Designing a minibinder against 12481_t:CDS:1 from Glomeromycetes

The binder covered a mixed surface on the Glomeromycetes protein 12481_t:CDS:1: strands bearing aromatic and acidic side chains, a loop with exposed backbone, and a helical patch carrying positive charge. The target sequence may represent a single domain of the protein.

Target sequence: MLVNRYCARTLLSCSLILTQLPRLFTTTSALNMSQQDSVTARVVFVTCPDEAVAKRLSRGLVEGKLAACVNVIHGITSLYWWDGKIEETTEQMLVIKTEEKHVRELTDYVNNKHGYEVPEVISIKIDKGSARYLDWIKDSVKP

Starting binder, 93 residues: GLPPYRLNLQRDPHSQRALLVIYDDEGNFIDRIRITKEAFRRIYAHYARLARRQGLPEEFIQSPGGGNYLLERFATEADAKREMRRLKRLFDQ

Structure prediction before any mutation:
């Protein structure tokens, strides 16, 4: 085939087709830049006993490229049953952005470094997100 | 600065066990030991009495996070581990 139909997007005199092709590509790009379904992106929540532990875990996760980003939320209150009463503990929350393929290794890292015997490490799927942000998550974690 | 090893008294609600835990000043987990909930109460009361005898407020042992209590700091990891084991021996029996 001397002219491929994709290569036959002629740069030639078809000004109407040329003006419409950017709109077709722009529509696809706008969907990718606005909101996009996520298949692989995850948020992982980890509670930590204090700020020093939270920062150490966060740094290790980012340095090891097991997470693209970790937000640290200070001063959370955890309420739970303990010894027949509801107790309150002030803790720190990690909000970790990562990819599904790293959740197991991330969980193992936290279990080994946390200090709690049974630390809270739970994940949820990111349903939708901006396409550039979701791509950034993929590009920021190890392959 | 302060001695870099922290000995904490902690609840672990997910295992329903109490813990003595050692961290360093950078937040690295060093070691832990399981204790009973009764030992938790007795160790807390022990350190609260020590603080009062020294004229310190009871809140002295509650920093930095409520419900996770800093008992003591140590210059060496070995000293922190020794005290952790001593407290278990004394209060968890």
């Amino acid at each position: 085939m001397l002219v491929n139909r994709y290569c036959a997007r002629t740069l030639l005199s078809c000004s109407l087709i040329l003006t419409q092709l950017p709109r077709l590509f722009t529509t696809t790009s706008a969907l990718n830049m606005s909101q996009q379904d996520s298949v692989t992106a995850r948020v992982v929540f980890v509670t930590c006993p204090d700020e020093a532990v939270a920062k150490r875990l966060s740094r290790g996760l980012v340095e090891g490229k097991l997470a693209a980003c970790v937000n640290v939320i200070h001063g959370i209150t955890s309420l739970y049953w303990w010894d027949g009463k509801i107790e309150e503990t002030t803790e720190q929350m990690l909000v970790i952005k990562t990819e599904e393929k790293h959740v197991r290794e991330l969980t193992d890292y936290v279990n080994n470094k946390h200090g709690y015997e049974v630390p809270e490490v739970i994940s949820i799927k990111i349903d939708k997100g901006s396409a550039r942000y979701l791509d950034w998550i993929k590009d920021s974690v190890k392959p | 600065g302060l001695p870099p090893y922290r000995l904490n008294l902690q609840r672990d609600p997910h295992s329903q066990r109490a813990l003595l835990v050692i961290y360093d000043d950078e937040g690295n987990f060093i070691d832990r030991i399981r204790i009973t909930k009764e030992a938790f109460r007795r160790i807390y009361a022990h350190y609260a009495r020590l603080a009062r005898r020294q004229g310190l407020p009871e809140e002295f042992i509650q920093s930095p996070g409520g419900g996770n209590y800093l008992l003591e700091r140590f210059a060496t990891e070995a000293d922190a581990k020794r005290e952790m084991r001593r407290l278990k021996r004394l209060f968890d029996q």

On the target, the strands supplied Y80, W82 and E87, with D83 in the turn between them. The loop ran from H114 to E120, and the helices supplied A52, V53, R56 and K113. Each step made several swaps in the baseline, meaning the best binder so far. All structures and changes in binding described here were predicted, not measured.

Step 1. With R11H, S15Y, Y23W and P64K, the binder's predicted hold on the target loosened greatly. In the first strand, R11 had formed a salt bridge with target E87. Histidine kept the packing and hydrogen-bonded to target Y80, but lost that bridge. W23 touched more of the target while giving up tyrosine's hydrogen bond to the target H114 backbone. Y15 still lay against target V118, and K64 made little contact. The lost polar contacts may have outweighed the added packing.

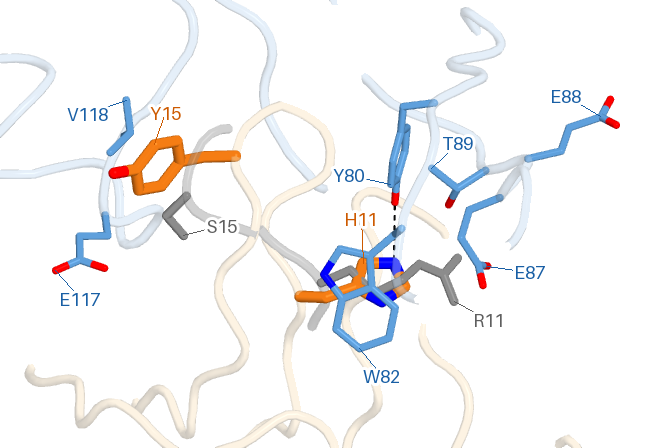
R11H and S15Y near target Y80, W82, E87 and V118, with old side chains gray, new ones orange and target residues blue. The close-ups each come from a single predicted structure, whose polar contacts are dashed; the description keeps to bonds found in a majority of the models.

Step 2. In this binder, D12W, A18R, N28Q and R34E sharply reduced predicted binding. D12 had hydrogen-bonded to the backbone of target E117 and V118, A18 had rested on target W82, and N28 had bonded to target R56. The variant could not be placed reliably, so its contacts are unknown. One plausible problem was R34E, which turned the salt-bridge partner of target E117 into a like charge.

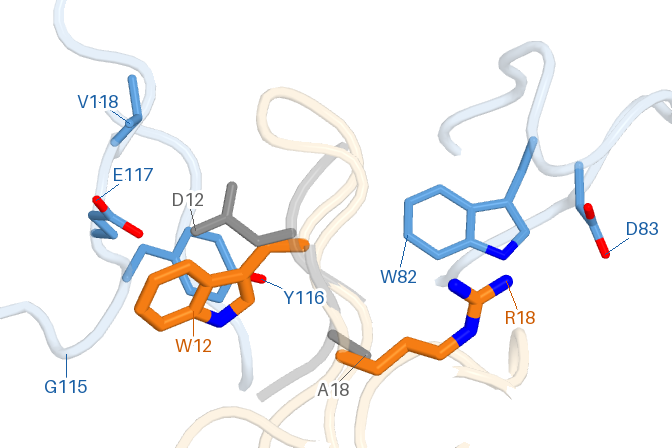
D12W and A18R, shown with target W82, E117 and V118.

Step 3. The thing to know about Q16K and V21Q is that they weakened the modelled interaction. Both lay in the second strand. Q16 had hydrogen-bonded to the backbone of target W81, whereas lysine found no lasting partner. Q21 gained a bond to the backbone of target G115, but nearby binder Y23 stopped packing there, and binder E26 lost its salt bridge to target R56. A new hydrogen bond need not repay the contacts lost alongside it.

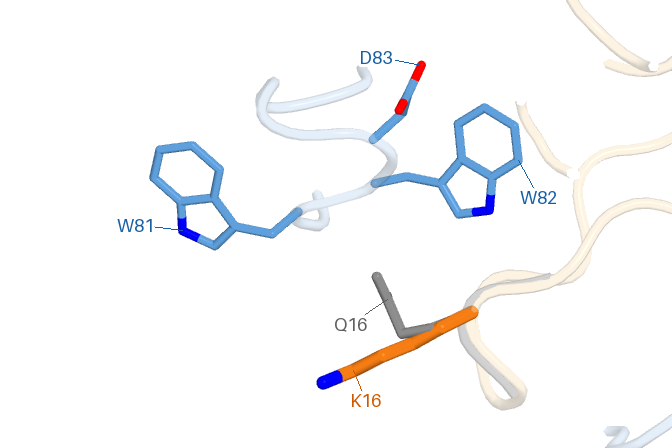
Q16K beside target W81, W82 and D83.

Step 4. Here's my read on N28E with R32S: a predicted loss in affinity. In a binder loop, E28 replaced a hydrogen bond to target R56 with salt bridges to target R56 and K113, although binder E26 lost its own bridge. In the third strand, serine lacked the reach that had let R32 bond to the backbone of target G115 and Y116. Those backbone bonds may have been worth more than the rearranged charge pairs.

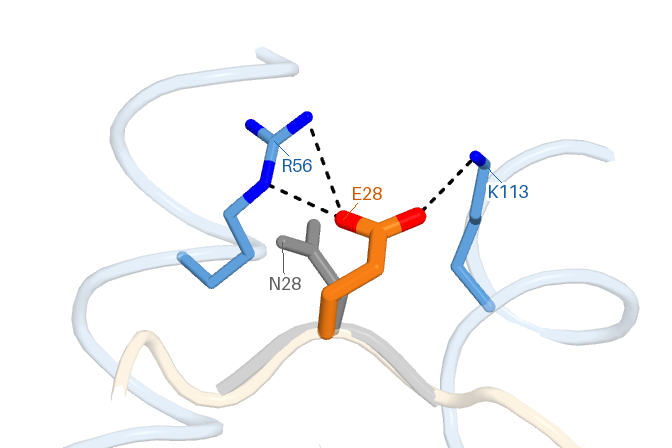
N28E with target R56 and K113.

Step 5. The variant carrying S15F, L19Y, R32L and G67H was compared with the baseline, and its computed binding was far worse. No dependable arrangement of the complex emerged. Leucine could not supply R32's side-chain hydrogen bonds to the target loop. The other swaps added bulk where S15 had met target V118, L19 had met target Y116 and G67 had skimmed target E88 and T89, so crowding was also possible.

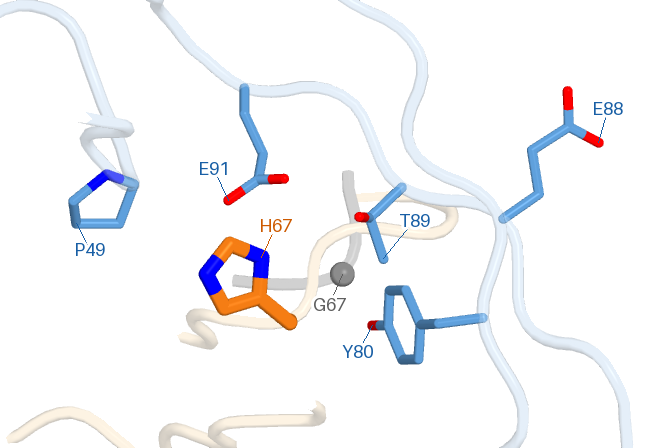
G67H, shown with target P49, E88 and T89.

Step 6. With D12W, R17V, V21L and D25L, the modelled hold loosened. W12 lay against target Y116, V118 and P119, but lost aspartate's hydrogen bonds to that loop's backbone. V17 gave up a salt bridge to target E117. L21 settled against target G115, while position 25 stayed at the margin. Here, added hydrophobic contact apparently could not replace the polar pairings.

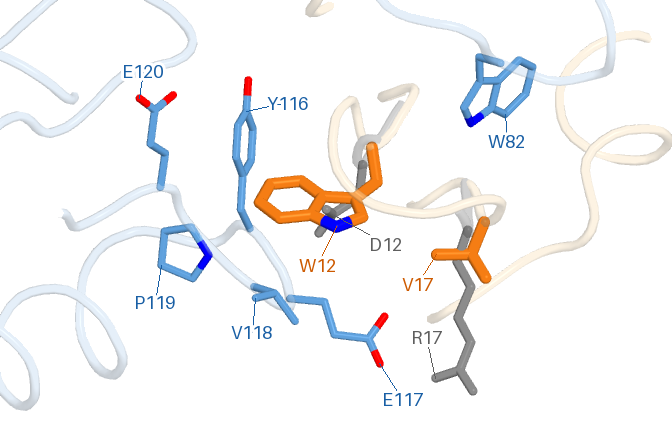
D12W and R17V near target W82, Y116, E117, V118 and P119.

Step 7. In this binder, the loop swaps F29M and N68D reduced predicted binding. The ring of F29 had rested on target K113 and G115, which methionine only grazed. D68 made closer contact with target P49 and D50 than asparagine had, but brought a negative charge beside that aspartate. Either the lost ring or the repulsion could account for the result.

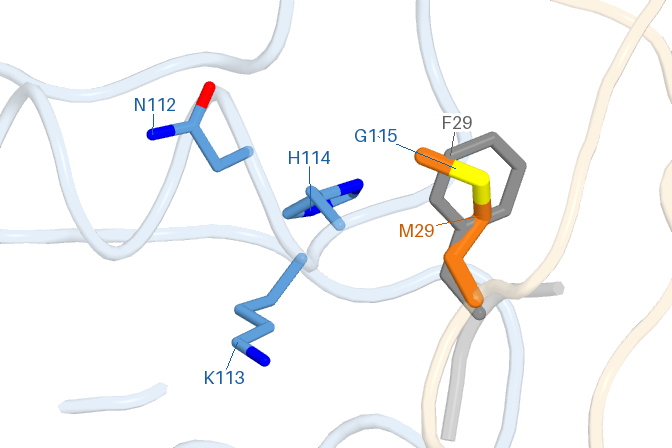
F29M beside target N112, K113, H114 and G115.

Step 8. The thing to know about S15G and G27L is that they greatly weakened the computed interaction. G15 surrendered most of serine's contact with target V118 and may have made its loop more flexible. L27 gained packing against target A52 and R56. Elsewhere, binder R6 lost its salt bridge to target D50 and binder Y23 its bond to the target H114 backbone, suggesting that the binder had shifted.

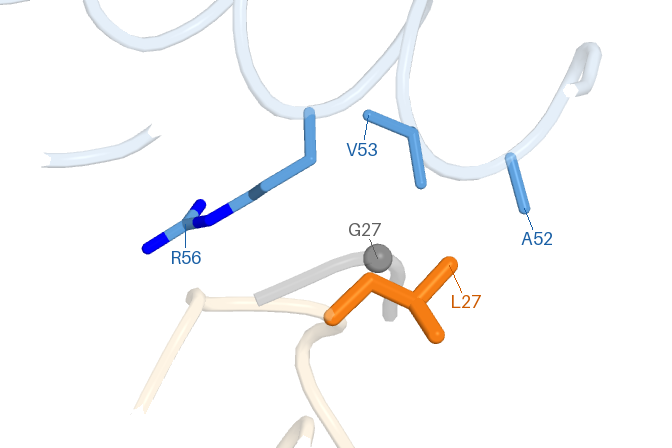
G27L next to target A52, V53 and R56.

Step 9. My read on E26S with R34E is that predicted affinity fell. Each swap removed a salt bridge, E26's to target R56 and R34's to target E117. The new E34 also left two negative charges close together, which probably added to the cost. The two effects were not separated.

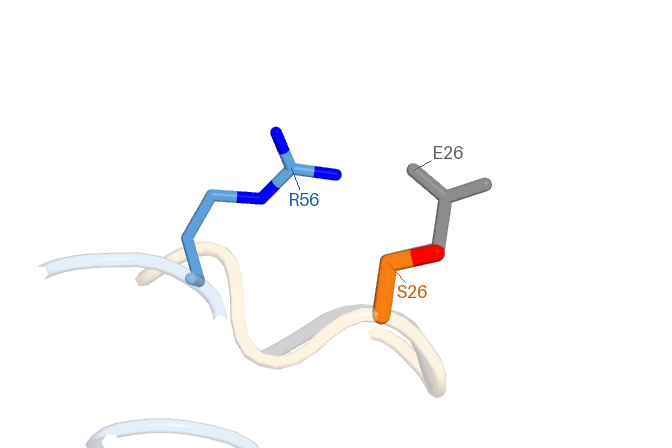
E26S beside target R56.

Step 10. Set against the baseline, the variant with H14L, Y23L, E26K and G27Y was predicted to bind far worse. Its position on the target was too uncertain to read contacts from. The leucines could not make the side-chain hydrogen bonds that H14 and Y23 had made to the backbone of target V118 and H114, respectively. K26 and Y27 also put positive charge and bulk in the loop that had faced target R56.

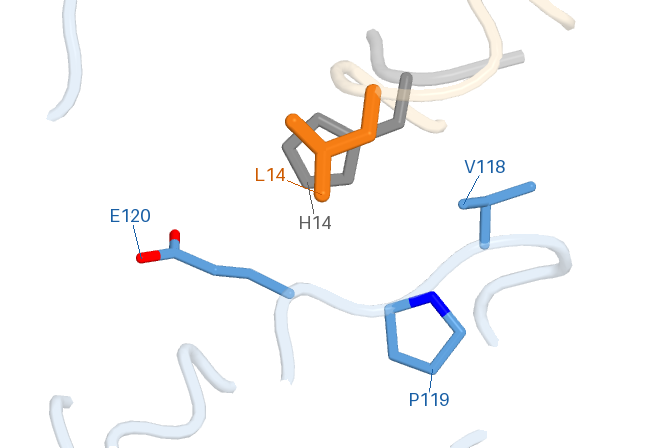
H14L, shown with target V118, P119 and E120.

Step 11. With K37P and S63N, the binder's predicted hold tightened. In the first helix, P37 touched target W82 and D83 as lysine had, and loop position 63 had no stable contact before or after, so their own contacts do not explain the gain. Proline restricts the backbone and may have helped position its surroundings: binder Q16 gained packing on target W82 and a bond to the target D83 backbone, and binder P13 reached target Y116. Both swaps entered the baseline.

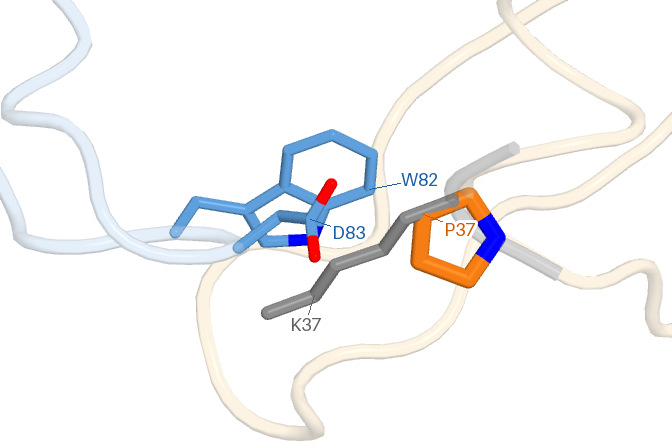
K37P next to target W82 and D83.

Step 12. In this new baseline, A18V and P64H sharply reduced modelled binding. V18 still rested on target W82, and position 64 remained peripheral. However, the flanking binder residues suffered: R17 lost a backbone hydrogen bond to target W82, and L19 lost its packing on target Y116. The branched valine may have pushed the second strand out of position, though it was not tested alone.

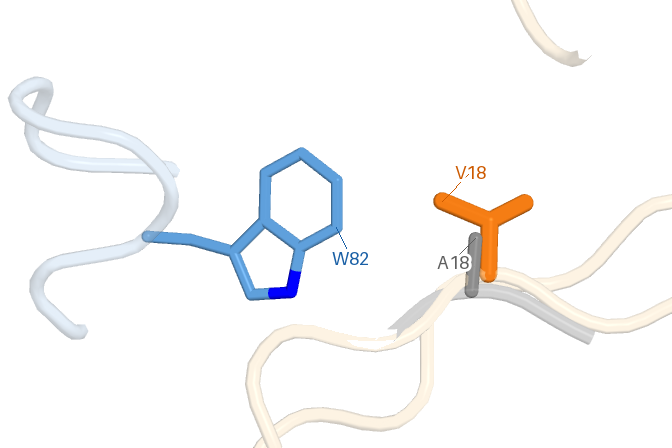
A18V against target W82.

Step 13. The thing to know about R17E and F29M is that they weakened the predicted interaction. E17 kept the backbone hydrogen bond to target W82, but reversed a charge near an acidic surface. M29 kept contact with target G115 and lost target K113. This echoed step 7 and suggested that a flat ring suited the site better than a flexible chain.

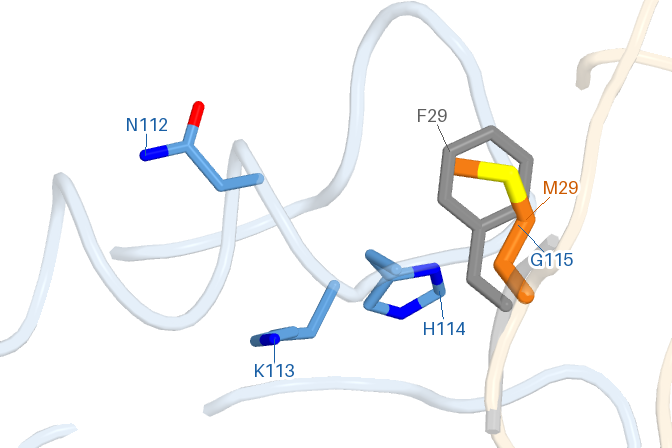
F29M near target K113, H114 and G115.

Step 14. Here's my read on R11S with E26G: a large loss in expected affinity. S11 hydrogen-bonded to target Y80 and still touched target W82, but lost the salt bridge to target E87, much as histidine had in step 1. Position 26 only brushed the target either way. The missing bridge was the more visible suspect, although glycine could also have loosened its loop.

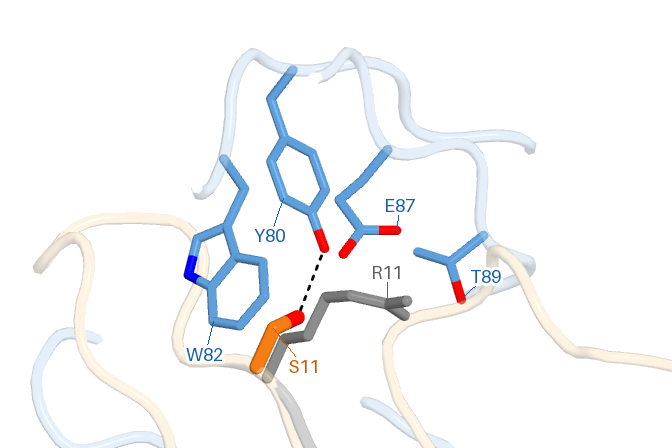
R11S among target Y80, W82, E87 and T89.

Step 15. The variant with H14R, A18G, G27A and L70F was weighed against the baseline, and its computed binding was better. R14 kept histidine's bond to the target V118 backbone and its packing on target V118 and E120, where positive charge may have helped. A27 gained contact with target A52 and R56, G18 eased off target W82, and F70, in the fourth strand, made no lasting contact. Binder S15 also gained a hydrogen bond to target E117. All four swaps were carried forward, and none can be credited alone.

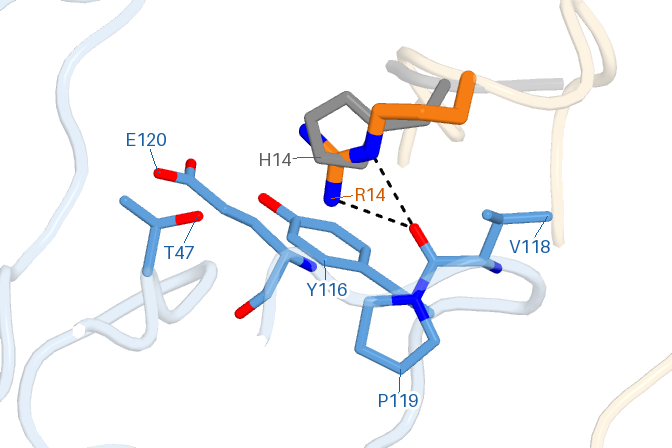
H14R near target Y116, V118, P119 and E120.

Step 16. With R11H, R14Y, S15T and A27G, the modelled hold loosened greatly. Each swap gave something up: H11 the salt bridge to target E87, Y14 the bond to the target V118 backbone, T15 the bond to target E117, and G27 the packing on target A52 and R56. Binder D12 also lost hydrogen bonds to target W82 and E117. Contacts regained elsewhere apparently did not compensate.

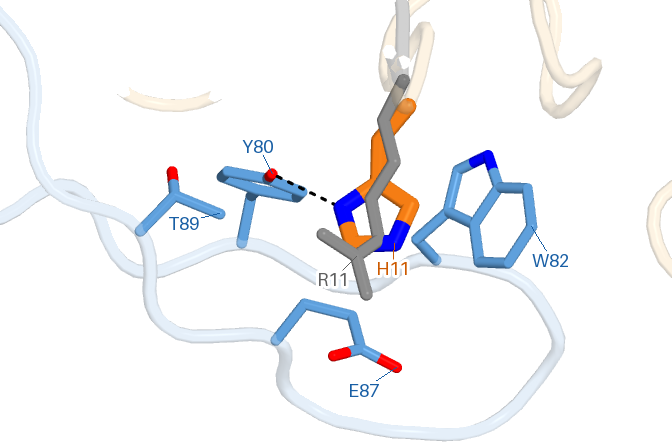
R11H beside target Y80, W82 and E87.

Step 17. In this binder, R14Y and G65A sharply reduced predicted binding. Tyrosine again touched target V118 without bonding to its backbone or reaching target E120. Binder D12 lost the same contacts as in step 16, suggesting that Y14 disturbed its neighbors. In another loop, A65 lost glycine's backbone hydrogen bond to target Q92, perhaps because alanine allows fewer backbone shapes.

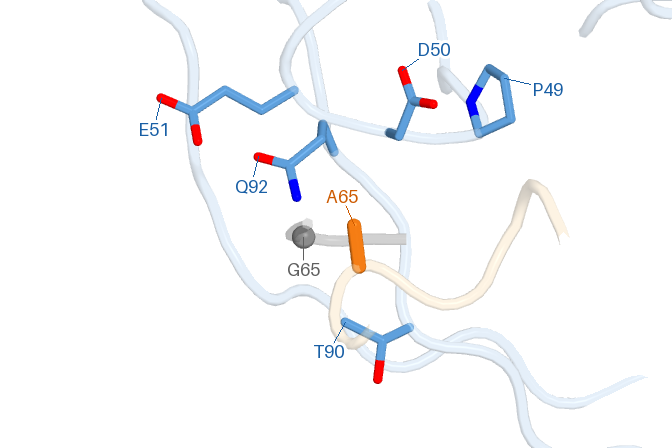
G65A among target P49, D50, T90 and Q92.

Step 18. The thing to know about R14H, R17T, F29L and R41E is that they greatly weakened the computed interaction. H14 and T17 preserved the contacts at their positions. L29 kept target K113 but no longer covered target H114 and G115, and in the first helix E41 lost the salt bridge to target D83. Removing three arginines probably also made the binder a poorer match for this largely acidic surface.

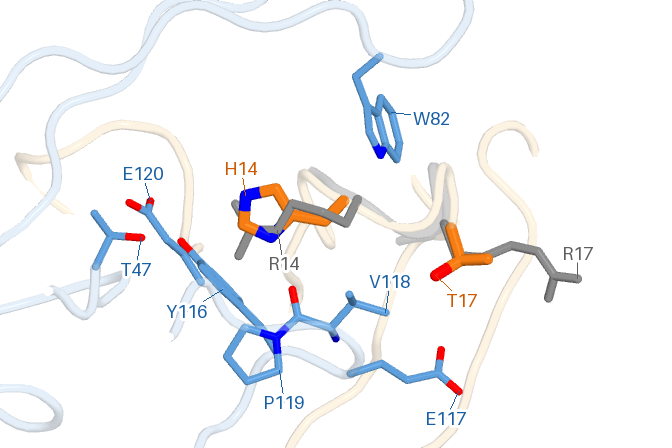
R14H and R17T near target W82, E117, V118 and E120.

The best design was the one from step 15, which carried H14R, A18G, G27A, K37P, S63N and L70F. It was predicted to bind far better than the starting binder, and its interface was modelled with confidence.

Final binder: GLPPYRLNLQRDPRSQRGLLVIYDDEANFIDRIRITPEAFRRIYAHYARLARRQGLPEEFIQNPGGGNYFLERFATEADAKREMRRLKRLFDQ

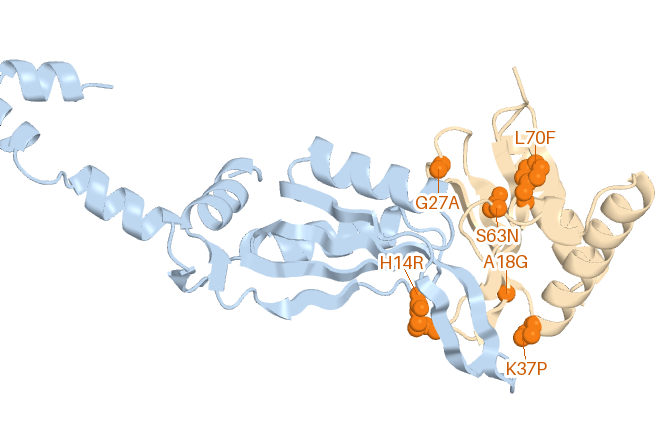
The whole final complex, with the target pale blue, the binder pale orange and side chains that differ from the start as orange spheres.

The predictions favor a binder whose residues 11 to 17 span the target's aromatic strands and exposed loop. That means arginine at 11 for target E87, aspartate at 12 and a hydrogen-bond donor such as arginine at 14 for the target loop's backbone, serine at 15 for target E117, and glutamine at 16 for the backbone of target W81 and D83. Binder Y23 and R32 add further bonds to the target loop's backbone, while binder R34 and R41 pair with target E117 and D83.

For packing, the predictions favor phenylalanine at binder position 29, proline at 37 and a very small residue at 18 beside target W82, and alanine at 27 against target A52 and R56. Glycines at binder positions 65 and 67 appear to let that loop bond through its own backbone.

They disfavor acidic side chains facing target D50, D83 or E117, hydrophobic replacements for residues that bond to the target backbone, and bulky residues at binder positions 18 and 27. Because every swap came with others, each of these preferences remains an inference.